# Redesigning a nanobody against a KH type-2 domain-containing protein

The target was a KH type-2 domain-containing protein from Candidatus Lokiarchaeota archaeon.

Target sequence, possibly one domain of the protein: MRRQLRVKKLLIIREEKTLLRLLYNFFPDPYVHDIRVHRNVYSGKIEIIVGFLSFVERGIAIGCRGEYIKAVNKLFEKNVSFGENKGFQVNIKCEVVKL

Starting nanobody, numbered sequentially along the chain: QVQLQESGGGLVQAGGSLRLSCAASGGTFSTYIMAWFRQAPGKAREFAAGISPSGWYKDYEDSVKGRFTISRDNAKNTMYLQMNSLKPEDTAVYYCAAARRGRNGFLDSPSEADYWGKGTQVTVSS

Here is the predicted structure of the unmutated complex.
């Protein structure tokens, strides 16, 4: 008999401050200056922009060849839902803030 | 390099309203986390309200939630605090604060502020 290793856990985020705290925790090394959360009511998508003041900080955040930000997005897709309803498609991008 | 100047303080009756302004000069206002702190006589300076650089996230101390509204106009380099339903316990010196960096993107502790205004007195009489 195959061992069942674990039940997938679903983290439910109901408050924007909780989402922001989680996002800041995914980027402990670079300075995150601002985060924008945009919920498209018609598509049901949640678009998140993590803002940095420099390309160096953005580079740290996305990791080598963008592999870190890809991993963060995959982790959100698998484990995180937003709100009481069904999970939304989440897309997290790292960008340099234009001043 | 950033200078902050509060205005709009004064004497008001309980139940009344005031609007505080914080004008910023020097630097790039739109990149700063901004907050209002207040200090009542004999008390420590405490967080009242905070606002993210874009204005998309706002945070309030529990005793002012629902009565105070923080806002910012980045085109005018100004932050505001609309104070409604004022109570005598709101009597304090109100300070504008700014930071390029905040703990987890918030400015809810005095130790994280990089710049301070001189303060404006708000007195609420019964």
């Amino acid at each position: 008999m195959r061992r069942q290793l674990r039940v997938k856990k679903l983290l439910i985020i109901r408050e924007e401050k909780t989402l922001l705290r989680l996002l800041y925790n995914f980027f402990p090394d670079p300075y995150v200056h601002d985060i924008r959360v945009h919920r498209n009511v018609y598509s049901g998508k949640i678009e998140i922009i993590v803002g940095f003041l420099s390309f160096v900080e953005r580079g740290i955040a996305i990791g080598c060849r963008g592999e870190y930000i890809k991993a963060v997005n995959k982790l959100f897709e698998k484990n995180v839902s937003f709100g009481e309803n069904k999970g939304f498609q989440v897309n997290i991008k790292c960008e340099v803030v234009k001043l | 390099q950033v200078q902050l100047q509060e205005s709009g303080g004064g004497l008001v009756q309980a139940g009344g309203s005031l609007r505080l302004s914080c004008a910023a000069s020097g630097g790039t206002f739109s990149t700063y986390i901004m907050a209002w702190f207040r200090q009542a006589p004999g008390k420590a300076r405490e967080f009242a309200a905070g606002i993210s650089p874009s204005g998309w996230y706002k945070d309030y101390e529990d005793s002012v939630k629902g009565r105070f509204t923080i806002s910012r106009d980045n085109a005018k380099n100004t932050m505001y605090l609309q104070m409604n339903s004022l109570k005598p316990e709101d009597t304090a010196v109100y300070y504008c604060a700014a930071a390029r960096r905040g703990r987890n993107g918030f400015l809810d502790s005095p130790s994280e502020a990089d710049y301070w205004g001189k303060g404006t007195q708000v007195t609420v009489s019964s």

None of these binders was made or tested, so every structure and binding effect here is a computed prediction.

## Y57K and R101K

The first candidate put lysines at binder positions 57 (CDR2) and 101 (CDR3), and was predicted to bind far more weakly than its parent, the starting nanobody. Y57 had rested against target K17 and L20, and R101 against target Y31. The candidate had no reliable binding position, and neither replacement could be blamed alone. The parent stayed.

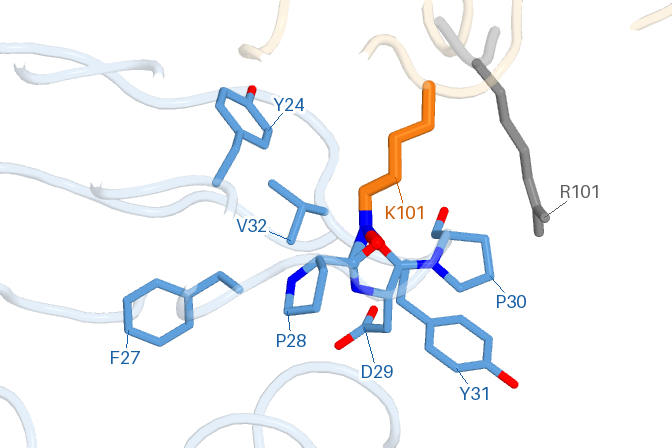
R101K near target Y24, F27, Y31 and V32, with the old side chain gray, the new one orange and target residues blue. Dashes in these pictures mark polar contacts in a single prediction; the text follows the consensus of the predictions, so the two can differ.

## R101W

Tryptophan alone at binder position 101 also gave much weaker predicted binding. A large ring might seem a good partner for target Y31, but the complex could not be modelled with confidence. Arginine's flexibility or charge may have mattered here.

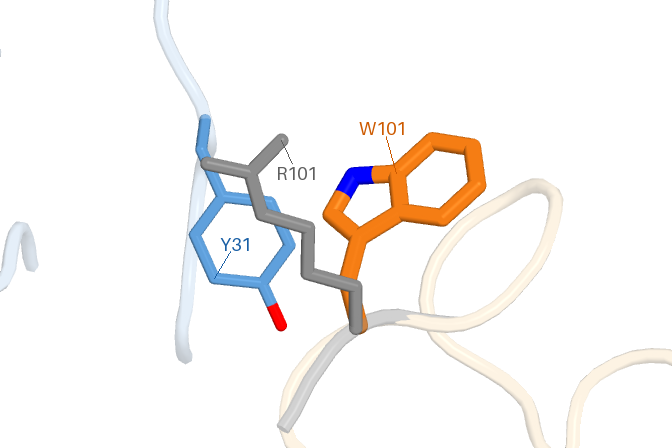
R101W beside target Y31, with the candidate laid onto the parent's pose.

## F106H

With F106H in CDR3, the nanobody was predicted to bind more weakly. Phenylalanine had lain against target K17, L20 and R21, where a leucine and two long side-chain stems offered a greasy surface. The more polar histidine made no lasting contact, and a new one between binder W56 and target V37 apparently did not compensate.

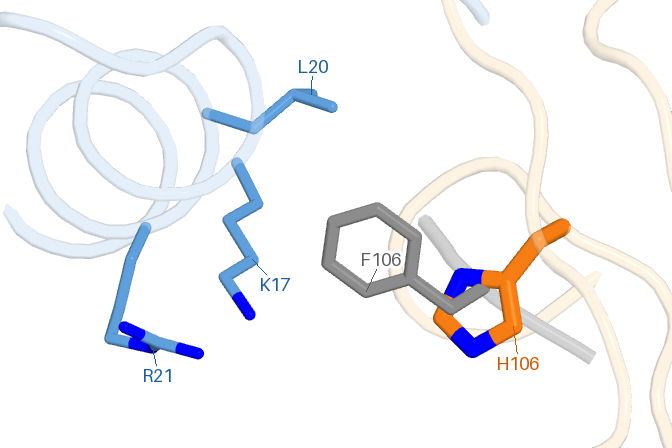
F106H with target K17, L20 and R21.

## S52D

Replacing S52 in CDR2 with aspartate gave a candidate expected to bind far more weakly. The serine had only grazed target D34. No dependable pose emerged, though a larger, negative side chain could plausibly have crowded or repelled that aspartate.

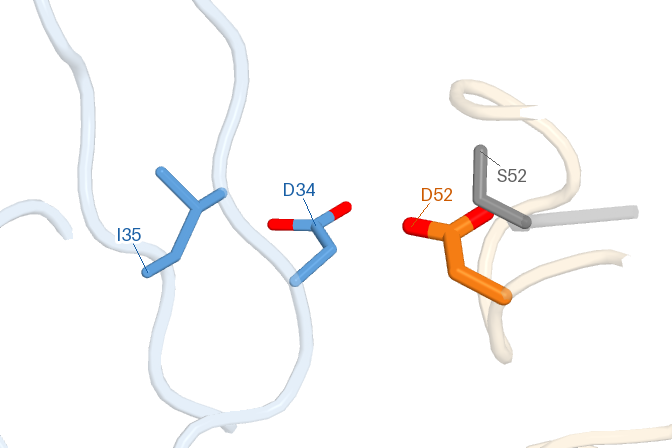
S52D near target D34 and I35.

## F106I

The F106I candidate was predicted to bind about as tightly as the parent, which was retained. Like histidine, isoleucine lost the contacts with target K17, L20 and R21. This time the nanobody shifted, bringing its S54 against target R36 and its W56 against target E16 and V37. Those gains may have offset the loss.

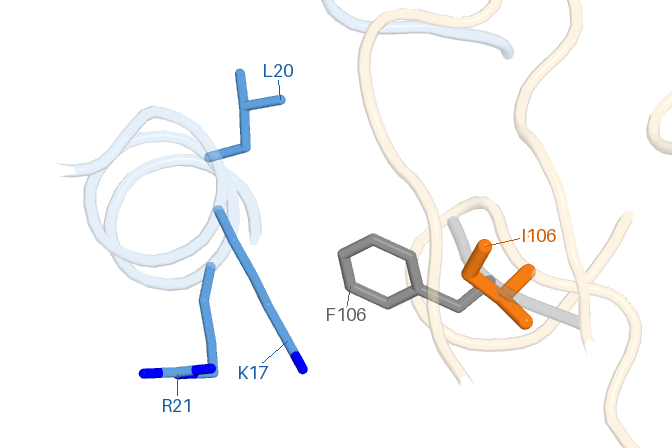
F106I with target K17, L20 and R21.

## S52H

Histidine at binder position 52 weakened predicted binding sharply. The serine's light touch on target D34 gave way to a complex with no clear arrangement. Since histidine and aspartate fared alike, limited room seemed a better explanation than charge alone.

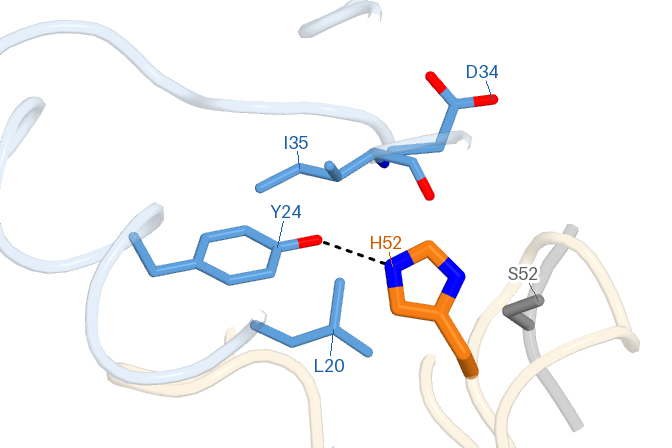
S52H among target L20, Y24, D34 and I35.

## T31S and P53H

Pairing T31S in CDR1 with P53H in CDR2 produced a nanobody predicted to bind much more weakly. T31 had contacted target H33 and L99, while P53 sat against target D34. Losing proline's rigidity could have unsettled CDR2, but the pose was uncertain and the two effects could not be separated.

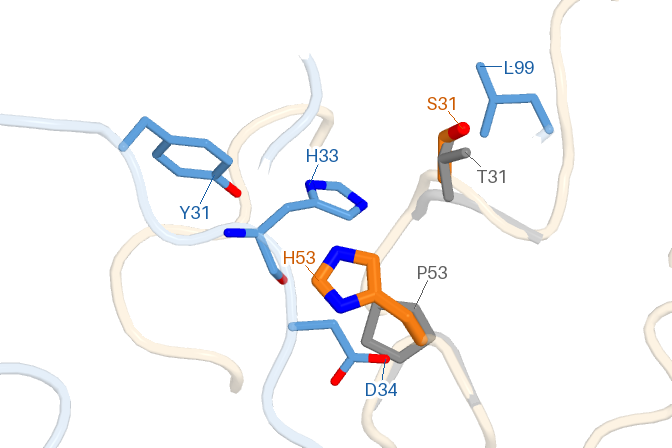
P53H and T31S near target Y31, H33, D34 and L99, with the candidate laid onto the parent's pose.

## R100Y and P110E

A candidate with two CDR3 replacements, R100Y and P110E, was predicted to bind more tightly and became the new parent. R100 had made a backbone hydrogen bond to target Y31, which the tyrosine merely brushed. Position 110 had no stable target contact before or after.

The gains appeared in CDR2, where S54 formed a hydrogen bond to target H33 and W56 settled against the hydrophobic target residues I49 and V97. The benefit may therefore have been indirect, and neither replacement could be credited alone.

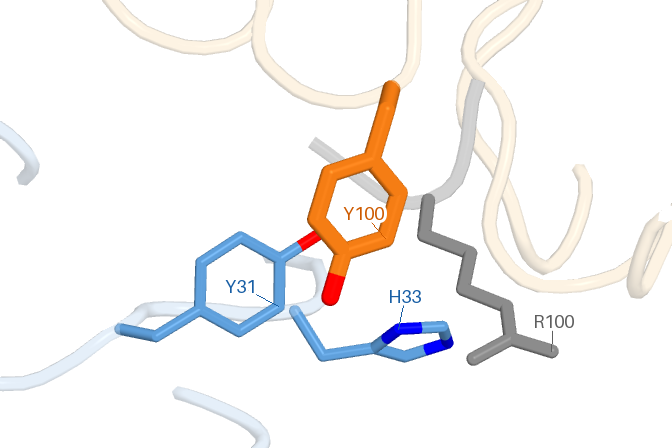
R100Y beside target Y31 and H33.

## T31L and D108R

Adding T31L in CDR1 and D108R in CDR3 made predicted binding far weaker, and both were dropped. T31 had lightly touched target Y31, H33 and L53, whereas leucine contacted L99 and made a backbone hydrogen bond to H33. Binder D108 had formed salt bridges with target K17 and R21, and arginine lost them.

The nanobody also moved, trading hydrogen bonds from its S52 to target D34 and its S54 to target H33 for other CDR2 contacts. Reversing a charge beside a positive patch was a likely cost, though it was not isolated.

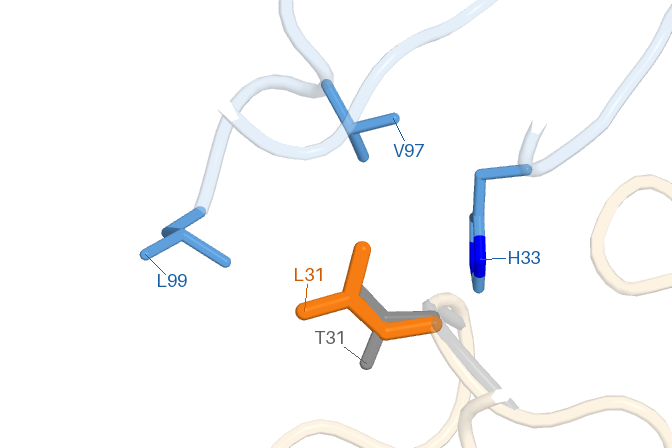
T31L near target H33, V97 and L99, with the parent laid onto the candidate's pose.

## S30Y

With S30Y in CDR1, the nanobody was predicted to bind more tightly, and the replacement was carried forward. Serine had scarcely reached target H33 and L99. Tyrosine lay against target L53 and L99, suggesting that its broad ring covered hydrophobic surface that serine was too small to use.

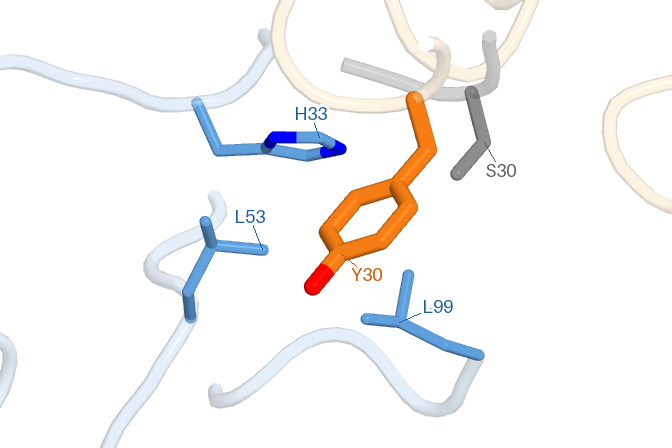
S30Y with target H33, L53 and L99.

## D108S

The D108S candidate was expected to bind far more weakly than its new parent. The short, neutral serine gave up the salt bridges to target K17 and R21, and binder W56 lost contact with target D34 and I35 while gaining H38. This single replacement supported the idea that the basic target helix favored an acidic partner.

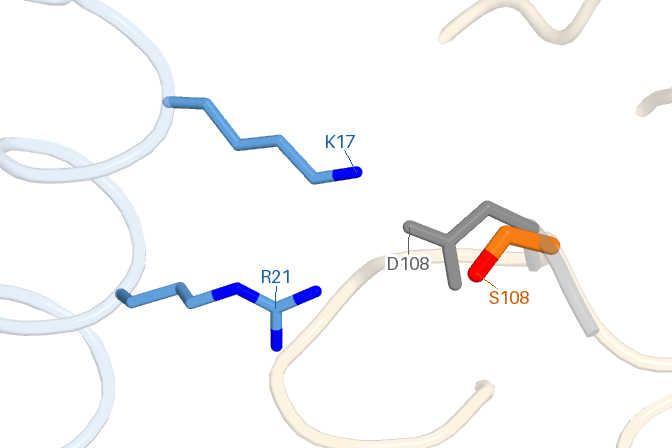
D108S beside target K17 and R21.

## D59S

Serine in place of D59 in CDR2 likewise led to much weaker predicted binding. The aspartate had pressed against target K17 and formed a salt bridge with it, while serine held no contact. Binder W56 again left target D34 and I35. Apparently D108 alone could not make up for the missing charge near that lysine.

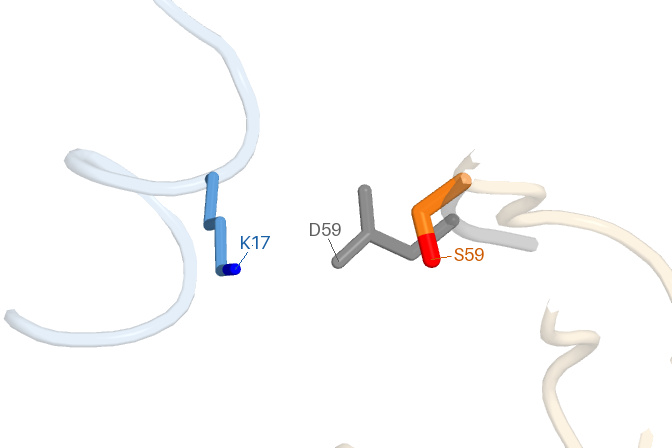
D59S beside target K17.

## G105Q

Glutamine at position 105 in CDR3 gave a candidate predicted to bind more tightly, and it became the parent. Glycine, lacking a side chain, had only skimmed target Y24. Glutamine was long enough to lie against that ring and hydrogen-bond to target N25.

Nearby, binder R101 gained contacts with target Y24 and H33 and a hydrogen bond to the backbone of V32. Together these seemed to outweigh the loss of binder D108's salt bridge to target R21 and of binder D59's close packing against target K17.

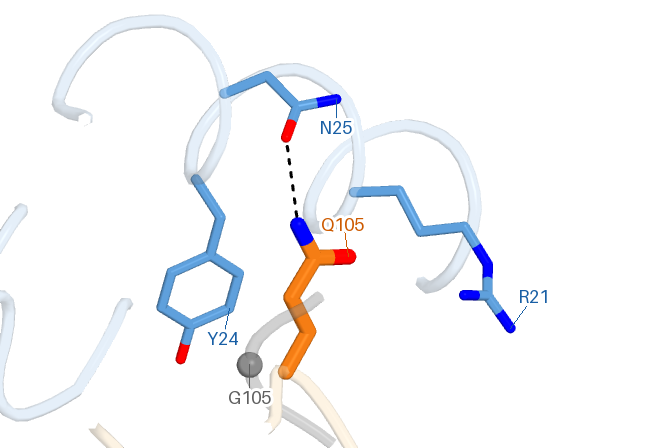
G105Q with target R21, Y24 and N25.

## R101L and F106D

The CDR3 pair R101L and F106D was predicted to bind far more weakly. R101 had engaged target Y24, Y31, V32 and H33, and F106 had covered target K17, L20 and R21. The candidate could not be placed reliably. Leucine's side chain cannot hydrogen-bond and aspartate is a poor match for a greasy surface, so either could have contributed.

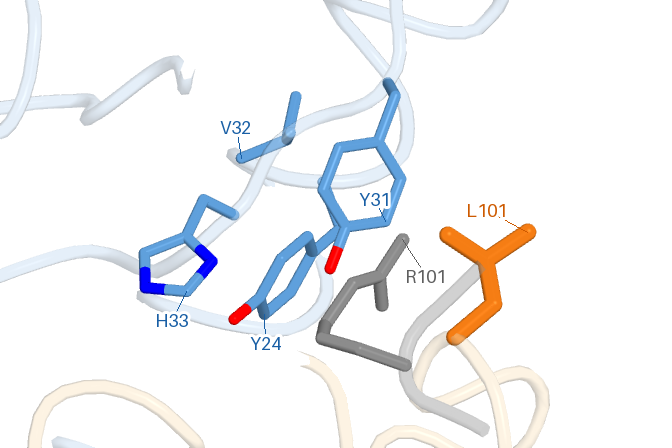
R101L near target Y24, Y31, V32 and H33, with the candidate laid onto the parent's pose.

## D59R and D108E

Predicted binding fell steeply when D59R was combined with D108E. Both binder aspartates had formed salt bridges with target K17, and no trustworthy pose remained afterward. Glutamate preserved the charge while arginine reversed it, making repulsion a plausible cause, although the extra length at 108 could also have hurt.

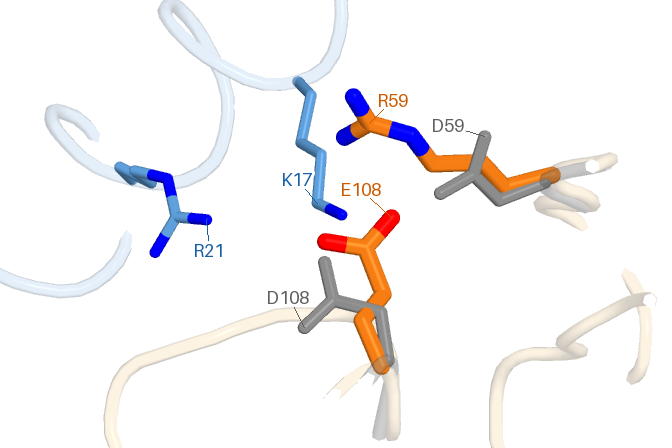
D59R and D108E near target K17 and R21, with the candidate laid onto the parent's pose.

## Y57F and D108E

A candidate carrying Y57F and D108E was expected to bind much more weakly. Without tyrosine's hydroxyl, binder F57 kept target K17 and L20 but lost E16. Binder E108 bridged to both K17 and R21 on the target. Elsewhere, binder Y30 left target L53 and binder R101 left target H33. These modest changes did not fully explain so large a drop.

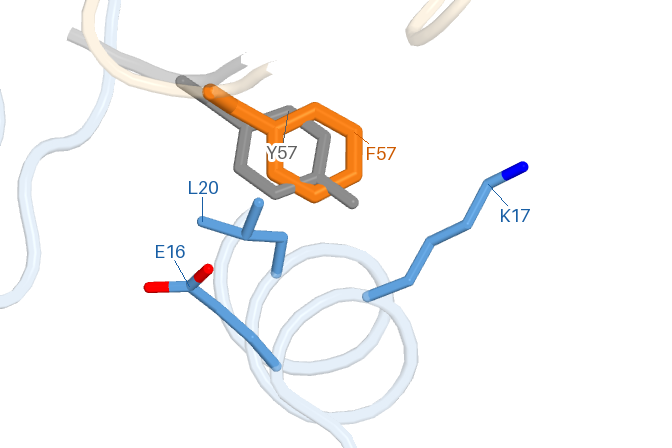
Y57F with target E16, K17 and L20.

## Y100D

With Y100D in CDR3, the nanobody was predicted to bind far more weakly. In this parent Y100 rested against target Y31, a contact that aspartate did not maintain. Binder Y30 also lost target L53, and hydrogen bonds rearranged elsewhere. The ring may have helped seat the surrounding loops.

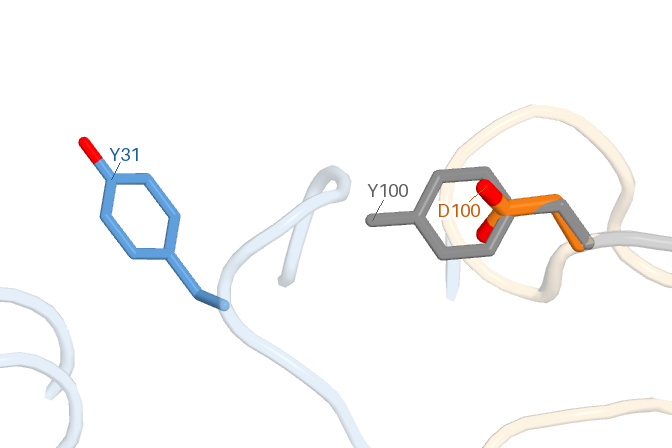
Y100D beside target Y31.

## Y57F and F106L

Combining Y57F with F106L gave much weaker predicted binding. The original binder rings had shared target K17 and L20, with Y57 also reaching E16 and F106 reaching R21. The new pose was too uncertain to interpret. Both candidates containing Y57F had fared poorly, hinting at a role for the hydroxyl, but neither tested it alone.

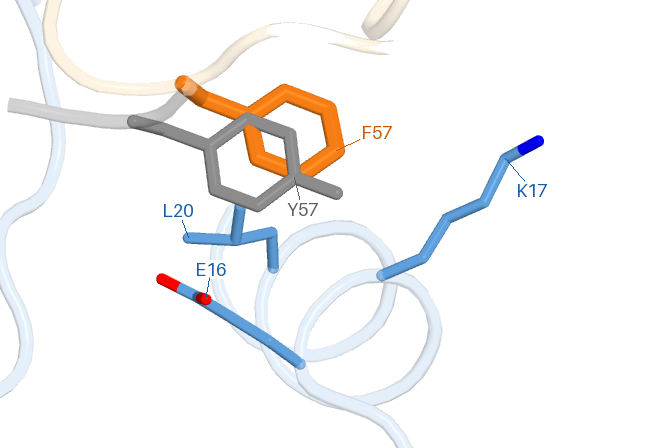
Y57F beside target E16, K17 and L20.

## S52F and G55A

The CDR2 replacements S52F and G55A yielded a candidate predicted to bind far more weakly. Phenylalanine exchanged serine's hydrogen bond to target D34 for packing against L20, Y24 and D34, while alanine lost glycine's faint contact with D34. The nanobody shifted, separating its Y30 from target L53 and breaking the hydrogen bond from its S54 to target H33. This fitted a need for a small residue at 52, though G55A may have contributed.

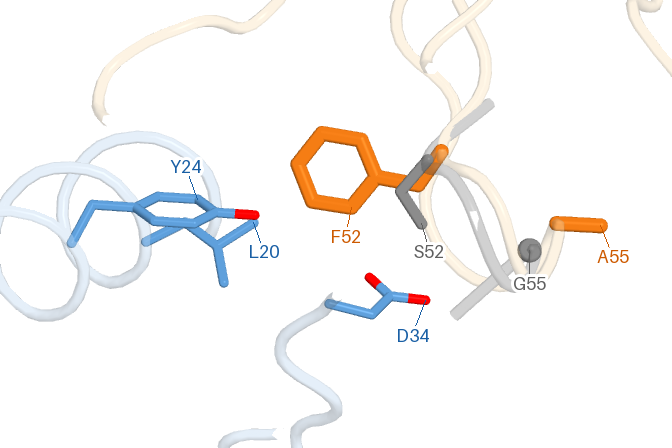
S52F and G55A with target L20, Y24 and D34.

## The best design and what the target favored

The best design carried S30Y, R100Y, G105Q and P110E. It was predicted to bind far more tightly than the starting nanobody, with a confidently modelled interface.

Final sequence: QVQLQESGGGLVQAGGSLRLSCAASGGTFYTYIMAWFRQAPGKAREFAAGISPSGWYKDYEDSVKGRFTISRDNAKNTMYLQMNSLKPEDTAVYYCAAAYRGRNQFLDSESEADYWGKGTQVTVSS

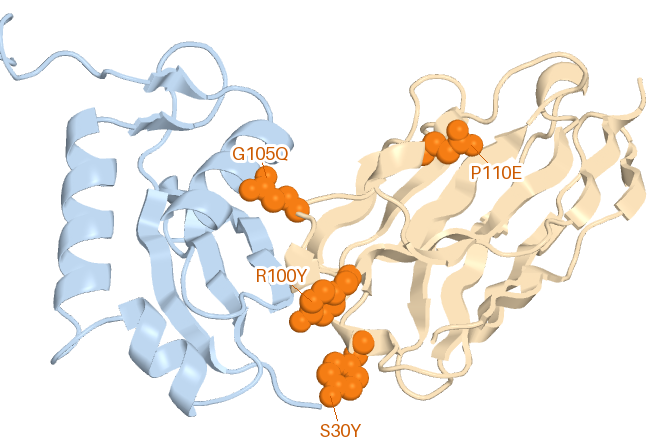
The whole final complex, with the target pale blue, the binder pale orange and side chains that differ from the start as orange spheres.

Along the target's helix, the predictions favored aspartates at binder positions 59 and 108, both paired with target K17. They also favored the binder's Y57 and F106 rings around target L20, although isoleucine was tolerated at 106 in the starting design. At binder position 105, a long polar side chain reached target Y24 and N25.

Across the target's strands and loops, the favored design used aromatic side chains: binder Y30 on target L53, binder Y100 on target Y31, and binder W56, never itself replaced, on a patch including target I35, I49 and V97. The binder's small S52 and S54 supplied hydrogen bonds around target H33 and D34, and its flexible R101 reached the backbone of target V32.

The predictions argued against removing either negative charge near target K17, enlarging binder S52, or giving the binder aspartate at 100, tryptophan at 101 or histidine at 106. They favored extending small side chains that already grazed the target, as at 30 and 105, provided there was room to add contacts while leaving most existing ones in place.